Student: The target is a NIPSNAP domain-containing protein from Actinomycetes: MPRTTQLRTYTIREGLLDEWAGKWRDLVVPLRLELGFEIGGAWLDRERSQFIWLISYEGEDTFEEANERYWASPKREALGLDPAEYLVGRDVRVVDPVQ

The starting binder is a nanobody: QLQLVESGGGLVQPGGSLRLSCEASGFTFSLYNMYWYRQAPGKQRELVAFISSSGRTSYADSVKGRFTISRDNAKNTVYLQMNSLRPEDTAIYYCVTLFTGGDEFFLYWGKGTPVTVSS

Computed backbone of the complex, before any changes:
């Protein structure tokens, strides 16, 4: 299946941006990498309290199918991380690389 | 200057063993999670093993029971012990970390060390 890349922009509850980034680094990243996702980078926009990151997948199935496996994973549930406690807004876009 | 330098690769017969090392510099090694990836010719790179800053580990199913990741924080070094090697383990092996610099996070890759498993 072709490589799919999502640009994700999360608006984080004021005061929680650094806490979210730490949990993302320590809990989300290892599991995403284990499940075959790639991470293109991540950035903080402190003025807007936003966490911005690039996530990609290329495998025998689609990004959407792989993402469903991530959310259905017992390892994901065991993280004890509920994004609703941090996110007040979320924008997800499929993007293509500049050649 | 941030560096990850892999060593220990080579040619080995099936069933053999190799120990890879990755020496890190330019960051506080003990605070960082470390990863081993591999890329076989014509294949996508894949995660092989992970070790957290606290020593928690995980492995790809294809290597579980055969490979062991470890770290020595006093030497700023992460290791991959590879036992019972098979031809399908032939790849370039990369030491990787998620580097945090200011408000930016990115995967930093070593140059790689080649491993060939062949009769």
């Amino acid at each position: 299946m072709p490589r799919t890349t999502q640009l994700r922009t999360y608006t984080i509850r004021e005061g929680l941006l650094d806490e979210w980034a730490g949990k993302w680094r320590d809990l989300v990243v290892p599991l995403r990498l284990e499940l075959g996702f790639e991470i293109g980078g991540a950035w903080l926009d402190r003025e807007r309290s936003q966490f911005i990151w690039l996530i990609s997948y290329e495998g025998e199935d689609t990004f959407e199918e792989a993402n469903e496996r991530y959310w259905a994973s017992p390892k994901r549930e065991a993280l004890g991380l509920d994004p609703a406690e941090y996110l007040v807004g979320r924008d997800v876009r499929v993007v293509d690389p500049v050649q | 200057q941030l560096q990850l330098v892999e060593s220990g690769g080579g040619l080995v017969q099936p069933g053999g063993s190799l120990r890879l090392s990755c020496e890190a510099s330019g960051f506080t090694f003990s605070l960082y999670n470390m990863y081993w990836y591999r890329q076989a010719p014509g294949k996508q790179r894949e995660l092989v093993a992970f070790i957290s800053s606290s020593g928690r580990t995980s492995y790809a199913d294809s290597v579980k029971g055969r490979f062991t990741i470890s770290r020595d924080n006093a030497k700023n070094t992460v290791y991959l012990q590879m036992n019972s090697l098979r031809p399908e383990d032939t790849a370039i092996y990369y030491c990787v970390t998620l580097f945090t610099g200011g408000d930016e996070f990115f995967l930093y890759w070593g140059k790689g060390t080649p491993v060939t498993v062949s009769s």

Where do they meet?

Tutor: The site combines a helical face, including target W24, R25, D26, V29, P30, L33 and E34, with a strand running through target A42, W43 and L44. The binder's CDR3 loop pairs with that strand through backbone hydrogen bonds, from binder D103 to target L44 and from binder F105 to target A42. D103 also forms a salt bridge with target R46.

Binder Y35, L47, F50 and L98 rest against the helical face, while binder Q44 reaches target E58 in a loop. Numbering is sequential along each chain, with no antibody scheme. All structures and binding effects here are computed, and only experiments could confirm them.

Student: The first trial is N33H, in the binder's CDR1. What happens?

Tutor: It is expected to help, and it becomes the baseline, the best design so far, on which the next edit is made. The asparagine only grazes target R25 and D26, whereas the histidine makes a hydrogen bond to D26. Its ring probably places a donor within better reach of that acidic residue.

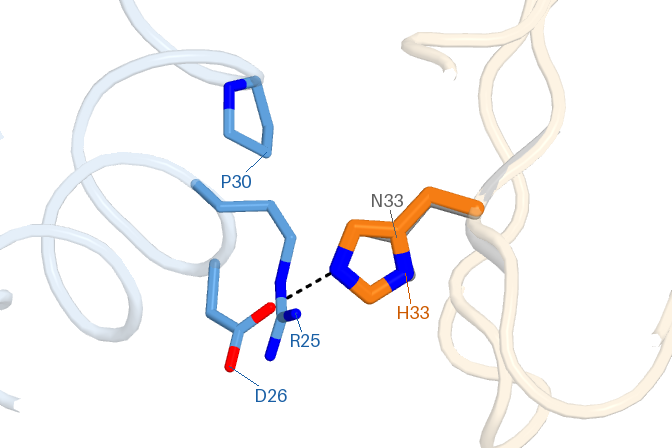
N33H near target R25, D26 and P30, with the old side chain in gray, the new one in orange and target residues in blue. In every panel, a dashed line is a polar contact in that particular model; the text counts only contacts that most of the models share.

Student: What about E104A, in CDR3?

Tutor: This is also expected to help, so the baseline now carries H33 and A104. The glutamate lies against target W43, while alanine only brushes A42 and W43. Binder Q44 also loses its hydrogen bond to the backbone of target E58. These contacts don't explain the gain, though removing a charge from a partly covered spot may save the cost of stripping away its water.

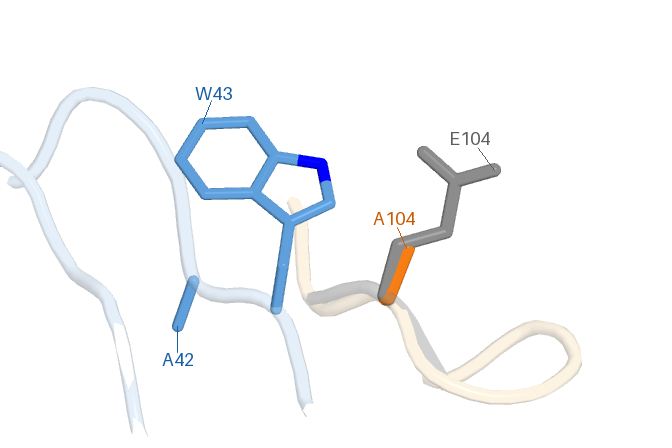
E104A beside target A42 and W43.

Student: How does G101I fare in the same loop?

Tutor: It is expected to hurt badly, and G101 stays. The glycine has no lasting contact with the target, yet with isoleucine the binder cannot be placed reliably. Glycine allows backbone angles that a branched residue resists, so the loop may need it to turn.

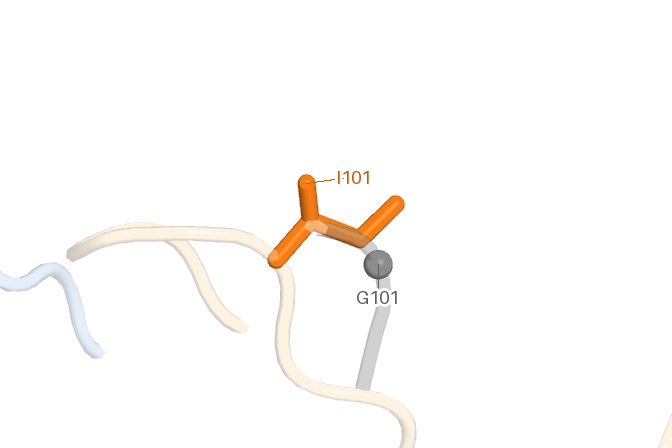
G101I laid onto the baseline's pose, with no target residue close enough to draw.

Student: And A104G?

Tutor: Expect it to hurt a great deal. Alanine's light touch on target A42 and W43 gives way to an uncertain binding arrangement. Position 104 lies between the binder residues that pair with the target strand, and glycine may leave that stretch too floppy. The baseline keeps alanine.

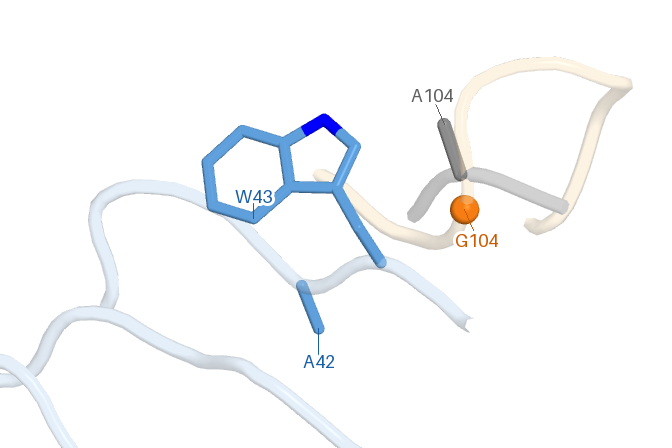
A104G laid onto the baseline's pose, near target A42 and W43.

Student: Moving to CDR2, what does S58T do?

Tutor: It is expected to be about neutral, so serine is retained. Both side chains just skim target E34. Threonine keeps the hydroxyl and adds only a methyl group, which this edge of the interface seems to accommodate without benefit.

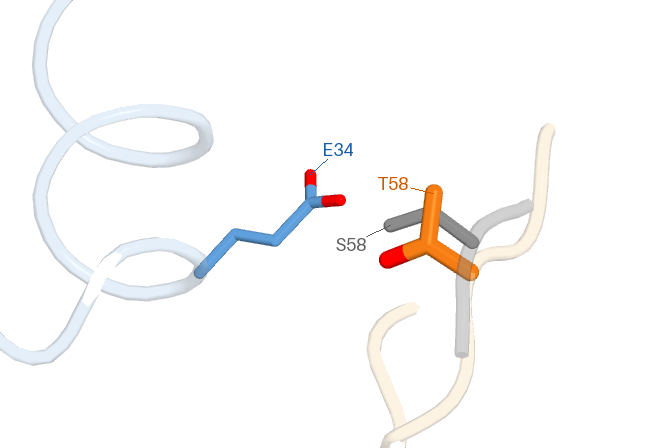
S58T next to target E34.

Student: What comes of F106L, in CDR3?

Tutor: That edit is expected to hurt severely and is dropped. Phenylalanine makes only glancing contact with target G41. Leucine settles against target W43, but binder Y35 loses its packing on target P30. The aromatic ring may support the loop's shape in a way that its sparse target contact doesn't reveal.

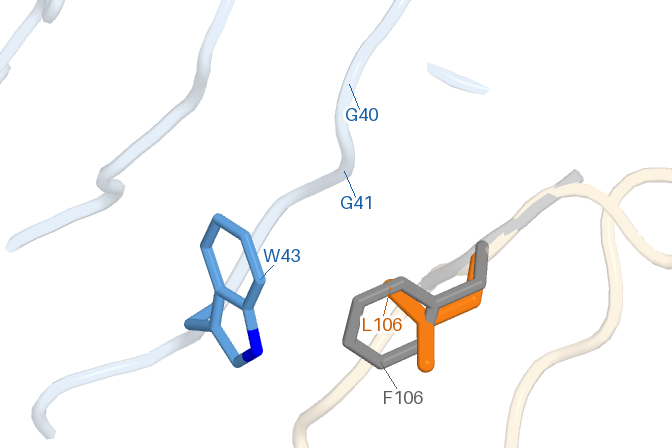
F106L with target G40, G41 and W43.

Student: Suppose the edit is S58L.

Tutor: Then it is expected to hurt greatly. Leucine keeps the faint contact with target E34 and also brushes P30, but binder Y35 comes away from that proline. Binder K64 also ends up near target K75, bringing positive charges together. The larger, nonpolar side chain may nudge the binder into a poorer position, and the baseline is unchanged.

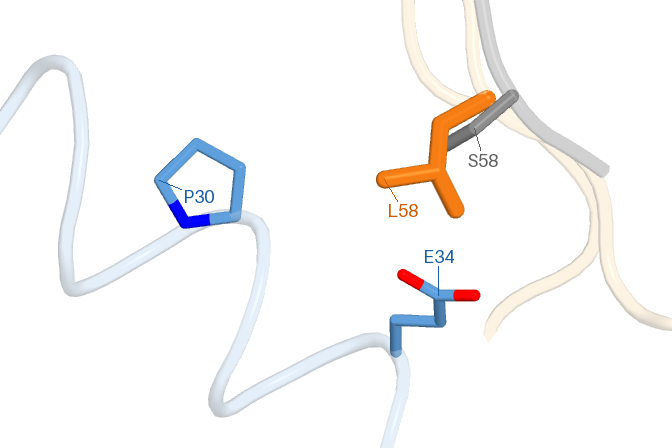
S58L near target P30 and E34.

Student: How does F106I compare with the baseline?

Tutor: It is expected to hurt by a wide margin, so F106 remains. Like leucine, isoleucine trades a slight contact with target G41 for packing against W43. No loss elsewhere accounts for the result. Since both aliphatic replacements fare poorly, I would infer that the ring's size or flat shape matters.

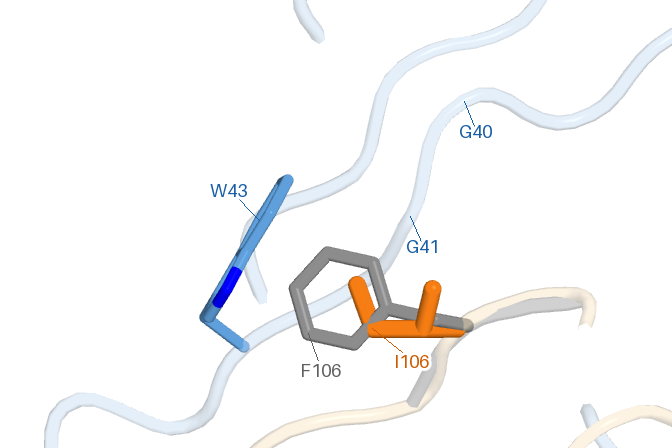
F106I with target G40, G41 and W43.

Student: What about T100S, also in CDR3?

Tutor: Little change is expected, and threonine stays. T100 grazes target R25, while serine has no persistent target contact. Apparently neither that touch nor the methyl group contributes much.

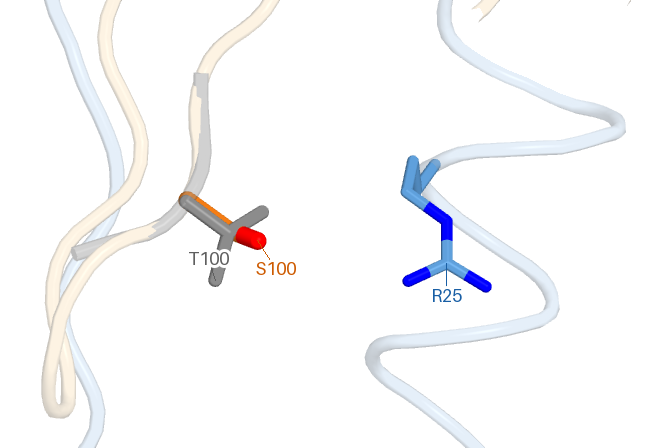
T100S beside target R25.

Student: What is the outlook for S58G?

Tutor: It is expected to hurt substantially and is set aside. The serine's slight contact with target E34 disappears, as does the packing of binder Y35 on target P30. Extra bulk cannot be the cause here. Losing the hydroxyl or loosening the backbone may unsettle this side of the binder.

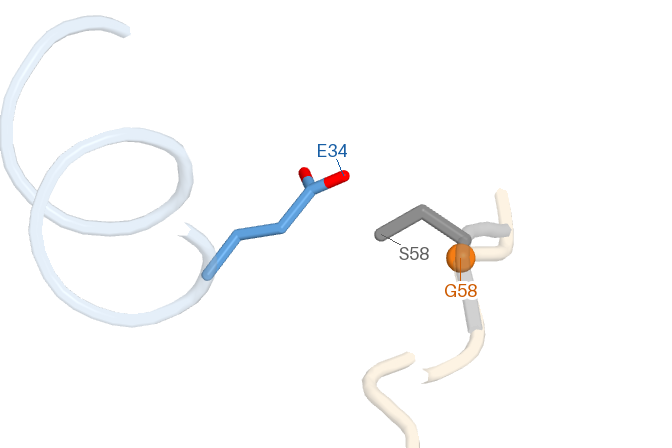
S58G next to target E34.

Student: And F105M, in CDR3?

Tutor: Methionine there is expected to hurt heavily, so the baseline keeps F105. The phenylalanine fits against target A21, W24, A42 and L44, bridging helix and strand. Methionine preserves the backbone hydrogen bond to A42 and the packing on W24 and A42, but gives up A21 and L44. A thin, flexible chain probably fills this hydrophobic hollow less well than a broad ring.

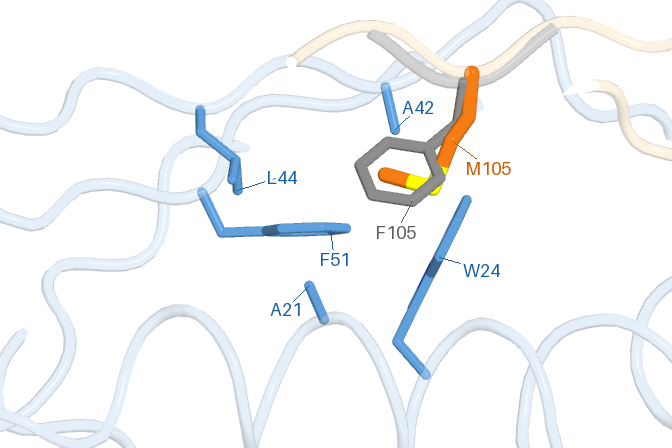
F105M among target A21, W24, A42, L44 and F51.

Student: How does A104L turn out?

Tutor: It is expected to hurt sharply and is not kept. Where alanine lightly meets target A42 and W43, the leucine variant has no dependable placement. With glutamate, glycine and leucine all behind alanine, this position seems to suit a side chain that is small but still restrains the backbone.

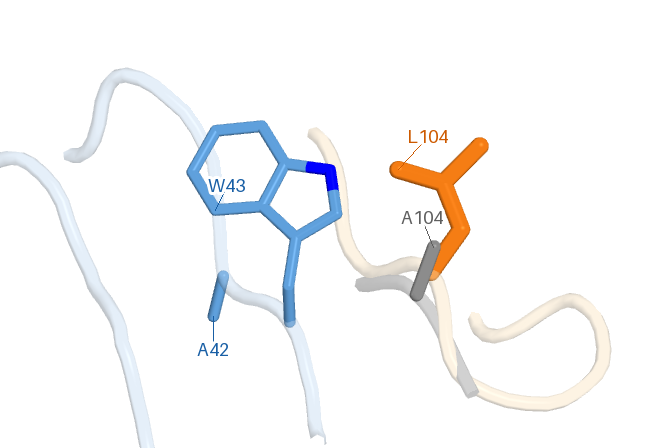
A104L beside target A42 and W43.

Student: What does L98I do, near the start of CDR3?

Tutor: Although the two are isomers, the swap is expected to hurt a lot, and L98 stays. Leucine nestles against target W24, R25 and V29, whereas the isoleucine variant yields no trustworthy pose to inspect. Branching closer to the backbone may spoil the fit against the helix.

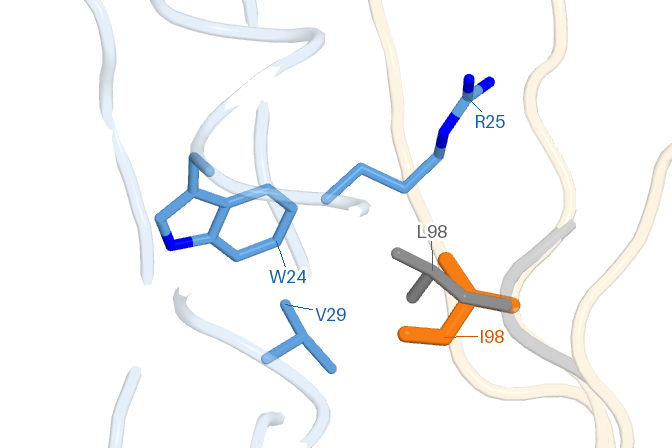
L98I with target W24, R25 and V29.

Student: And L98M at the same position?

Tutor: This too is expected to hurt badly and is discarded. Methionine still lies against target W24, R25 and V29, and binder F105 even gains contact with R25, so the contacts don't explain the drop. Both trials at this position suggest that leucine's particular shape matters beyond its being hydrophobic.

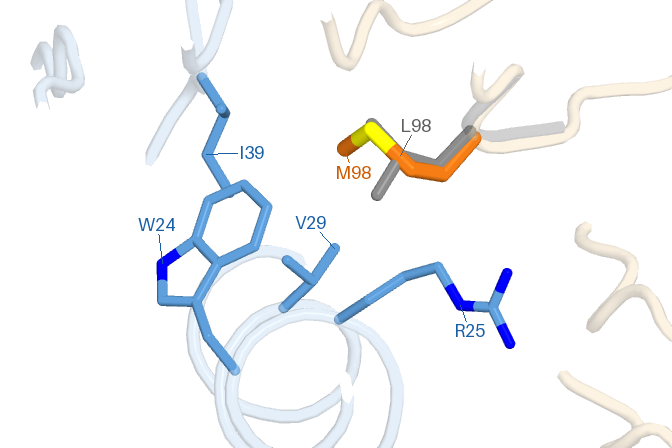
L98M with target W24, R25, V29 and I39.

Student: Back in CDR1, what happens with H33A?

Tutor: It is expected to hurt severely, so histidine is retained. Alanine's side chain cannot make the hydrogen bond to target D26, and the binder's position becomes uncertain. Together with N33H, this suggests that a polar group able to reach D26 is valuable here.

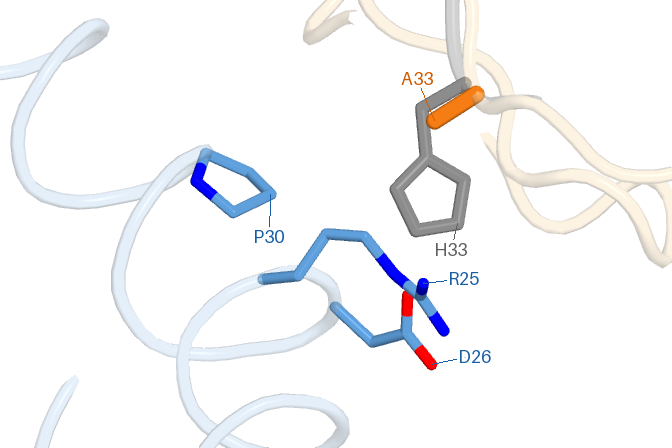
H33A near target R25, D26 and P30.

Student: How about T100Y?

Tutor: Tyrosine is expected to hurt greatly, and the baseline stands. Threonine's light contact with target R25 is replaced by equally light ones with L44 and R46. Meanwhile binder F105 gains packing on target R25 and loses it on L44. Since serine is tolerated, the likely trouble is the large ring disturbing how CDR3 sits.

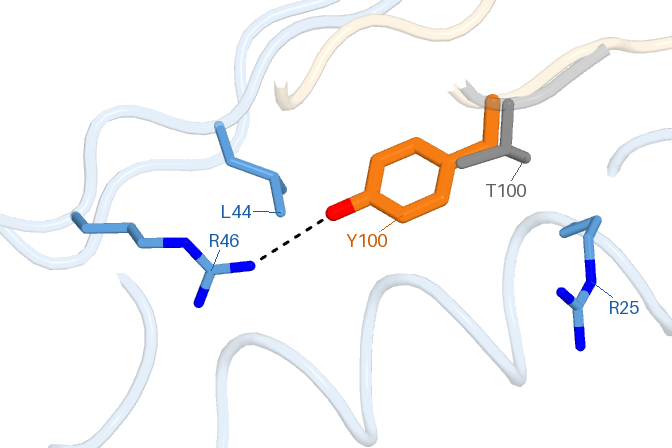
T100Y with target R25, L44 and R46.

Student: What follows from S58K?

Tutor: Expect it to hurt markedly, which leaves serine in place. Lysine might seem a natural partner for target E34, but like serine it only skims that residue, with no salt bridge. Binder Q44 regains its hydrogen bond to the backbone of target E58, while binder Y35 loses target P30. That loss also accompanies leucine and glycine but not threonine, so a small hydroxyl side chain may help keep Y35 seated.

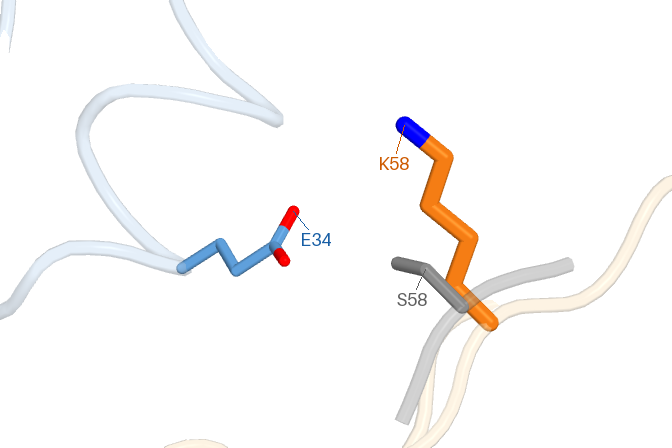
S58K next to target E34.

Student: And L107I, in CDR3?

Tutor: It is expected to hurt a great deal and is not adopted. In the baseline, L107 rests against target L33, but with isoleucine no reliable binding arrangement emerges. As at binder position 98, moving the branch point may upset either the packing or the loop's shape.

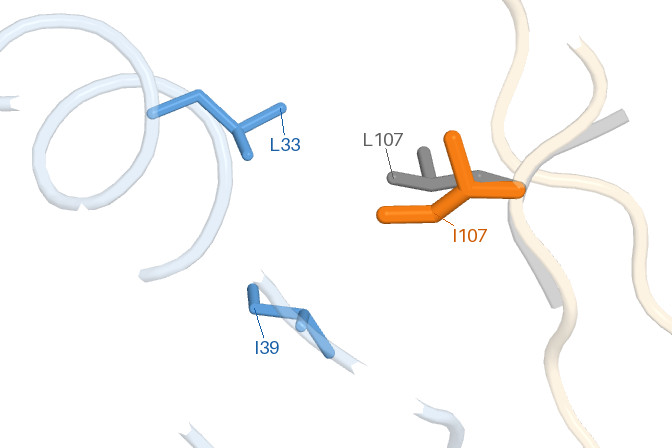
L107I near target L33 and I39.

Student: Which design is best overall?

Tutor: The one carrying N33H and E104A. It is predicted to be far better than the starting nanobody, and its interface is modelled with confidence. Its sequence is: QLQLVESGGGLVQPGGSLRLSCEASGFTFSLYHMYWYRQAPGKQRELVAFISSSGRTSYADSVKGRFTISRDNAKNTVYLQMNSLRPEDTAIYYCVTLFTGGDAFFLYWGKGTPVTVSS

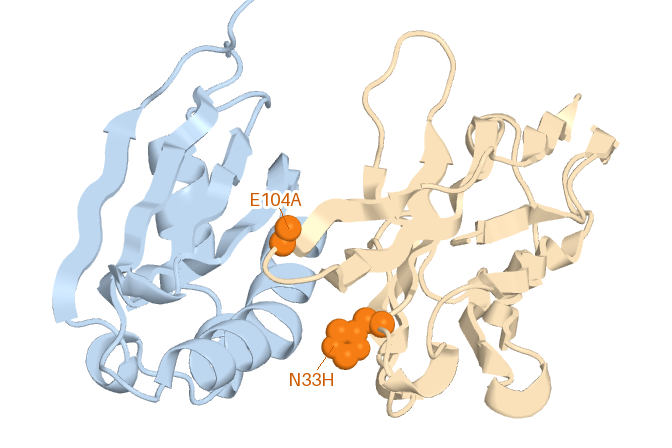
The whole final complex, with the target in pale blue, the binder in pale orange and the side chains from N33H and E104A as orange spheres.

Student: So what does this target want from a binder?

Tutor: The predictions favor closely fitted hydrophobic side chains on the helical face, together with backbone pairing along the strand. That means an aromatic ring at binder 105 between target A21, W24, A42 and L44, leucine at binder 98 against target W24, R25 and V29, and leucine at binder 107 against target L33. They also favor histidine at binder 33, hydrogen bonded to target D26.

Binder D103 pairs with the strand and forms the salt bridge to target R46, binder Y35, L47 and F50 cover more of the helix, and binder Q44 meets target E58. These carry the modelled interface too, but no trial tests alternatives to them.

Positions with little target contact also matter. On the binder, the predictions favor alanine at 104, glycine at 101, phenylalanine at 106, and serine or threonine at 58 and 100. They weigh against replacing F105 or F106 with the nonaromatic chains tried, treating isoleucine or methionine as a stand-in for leucine, adding much bulk at 58, 100, 101 or 104, and putting glycine at 58 or 104.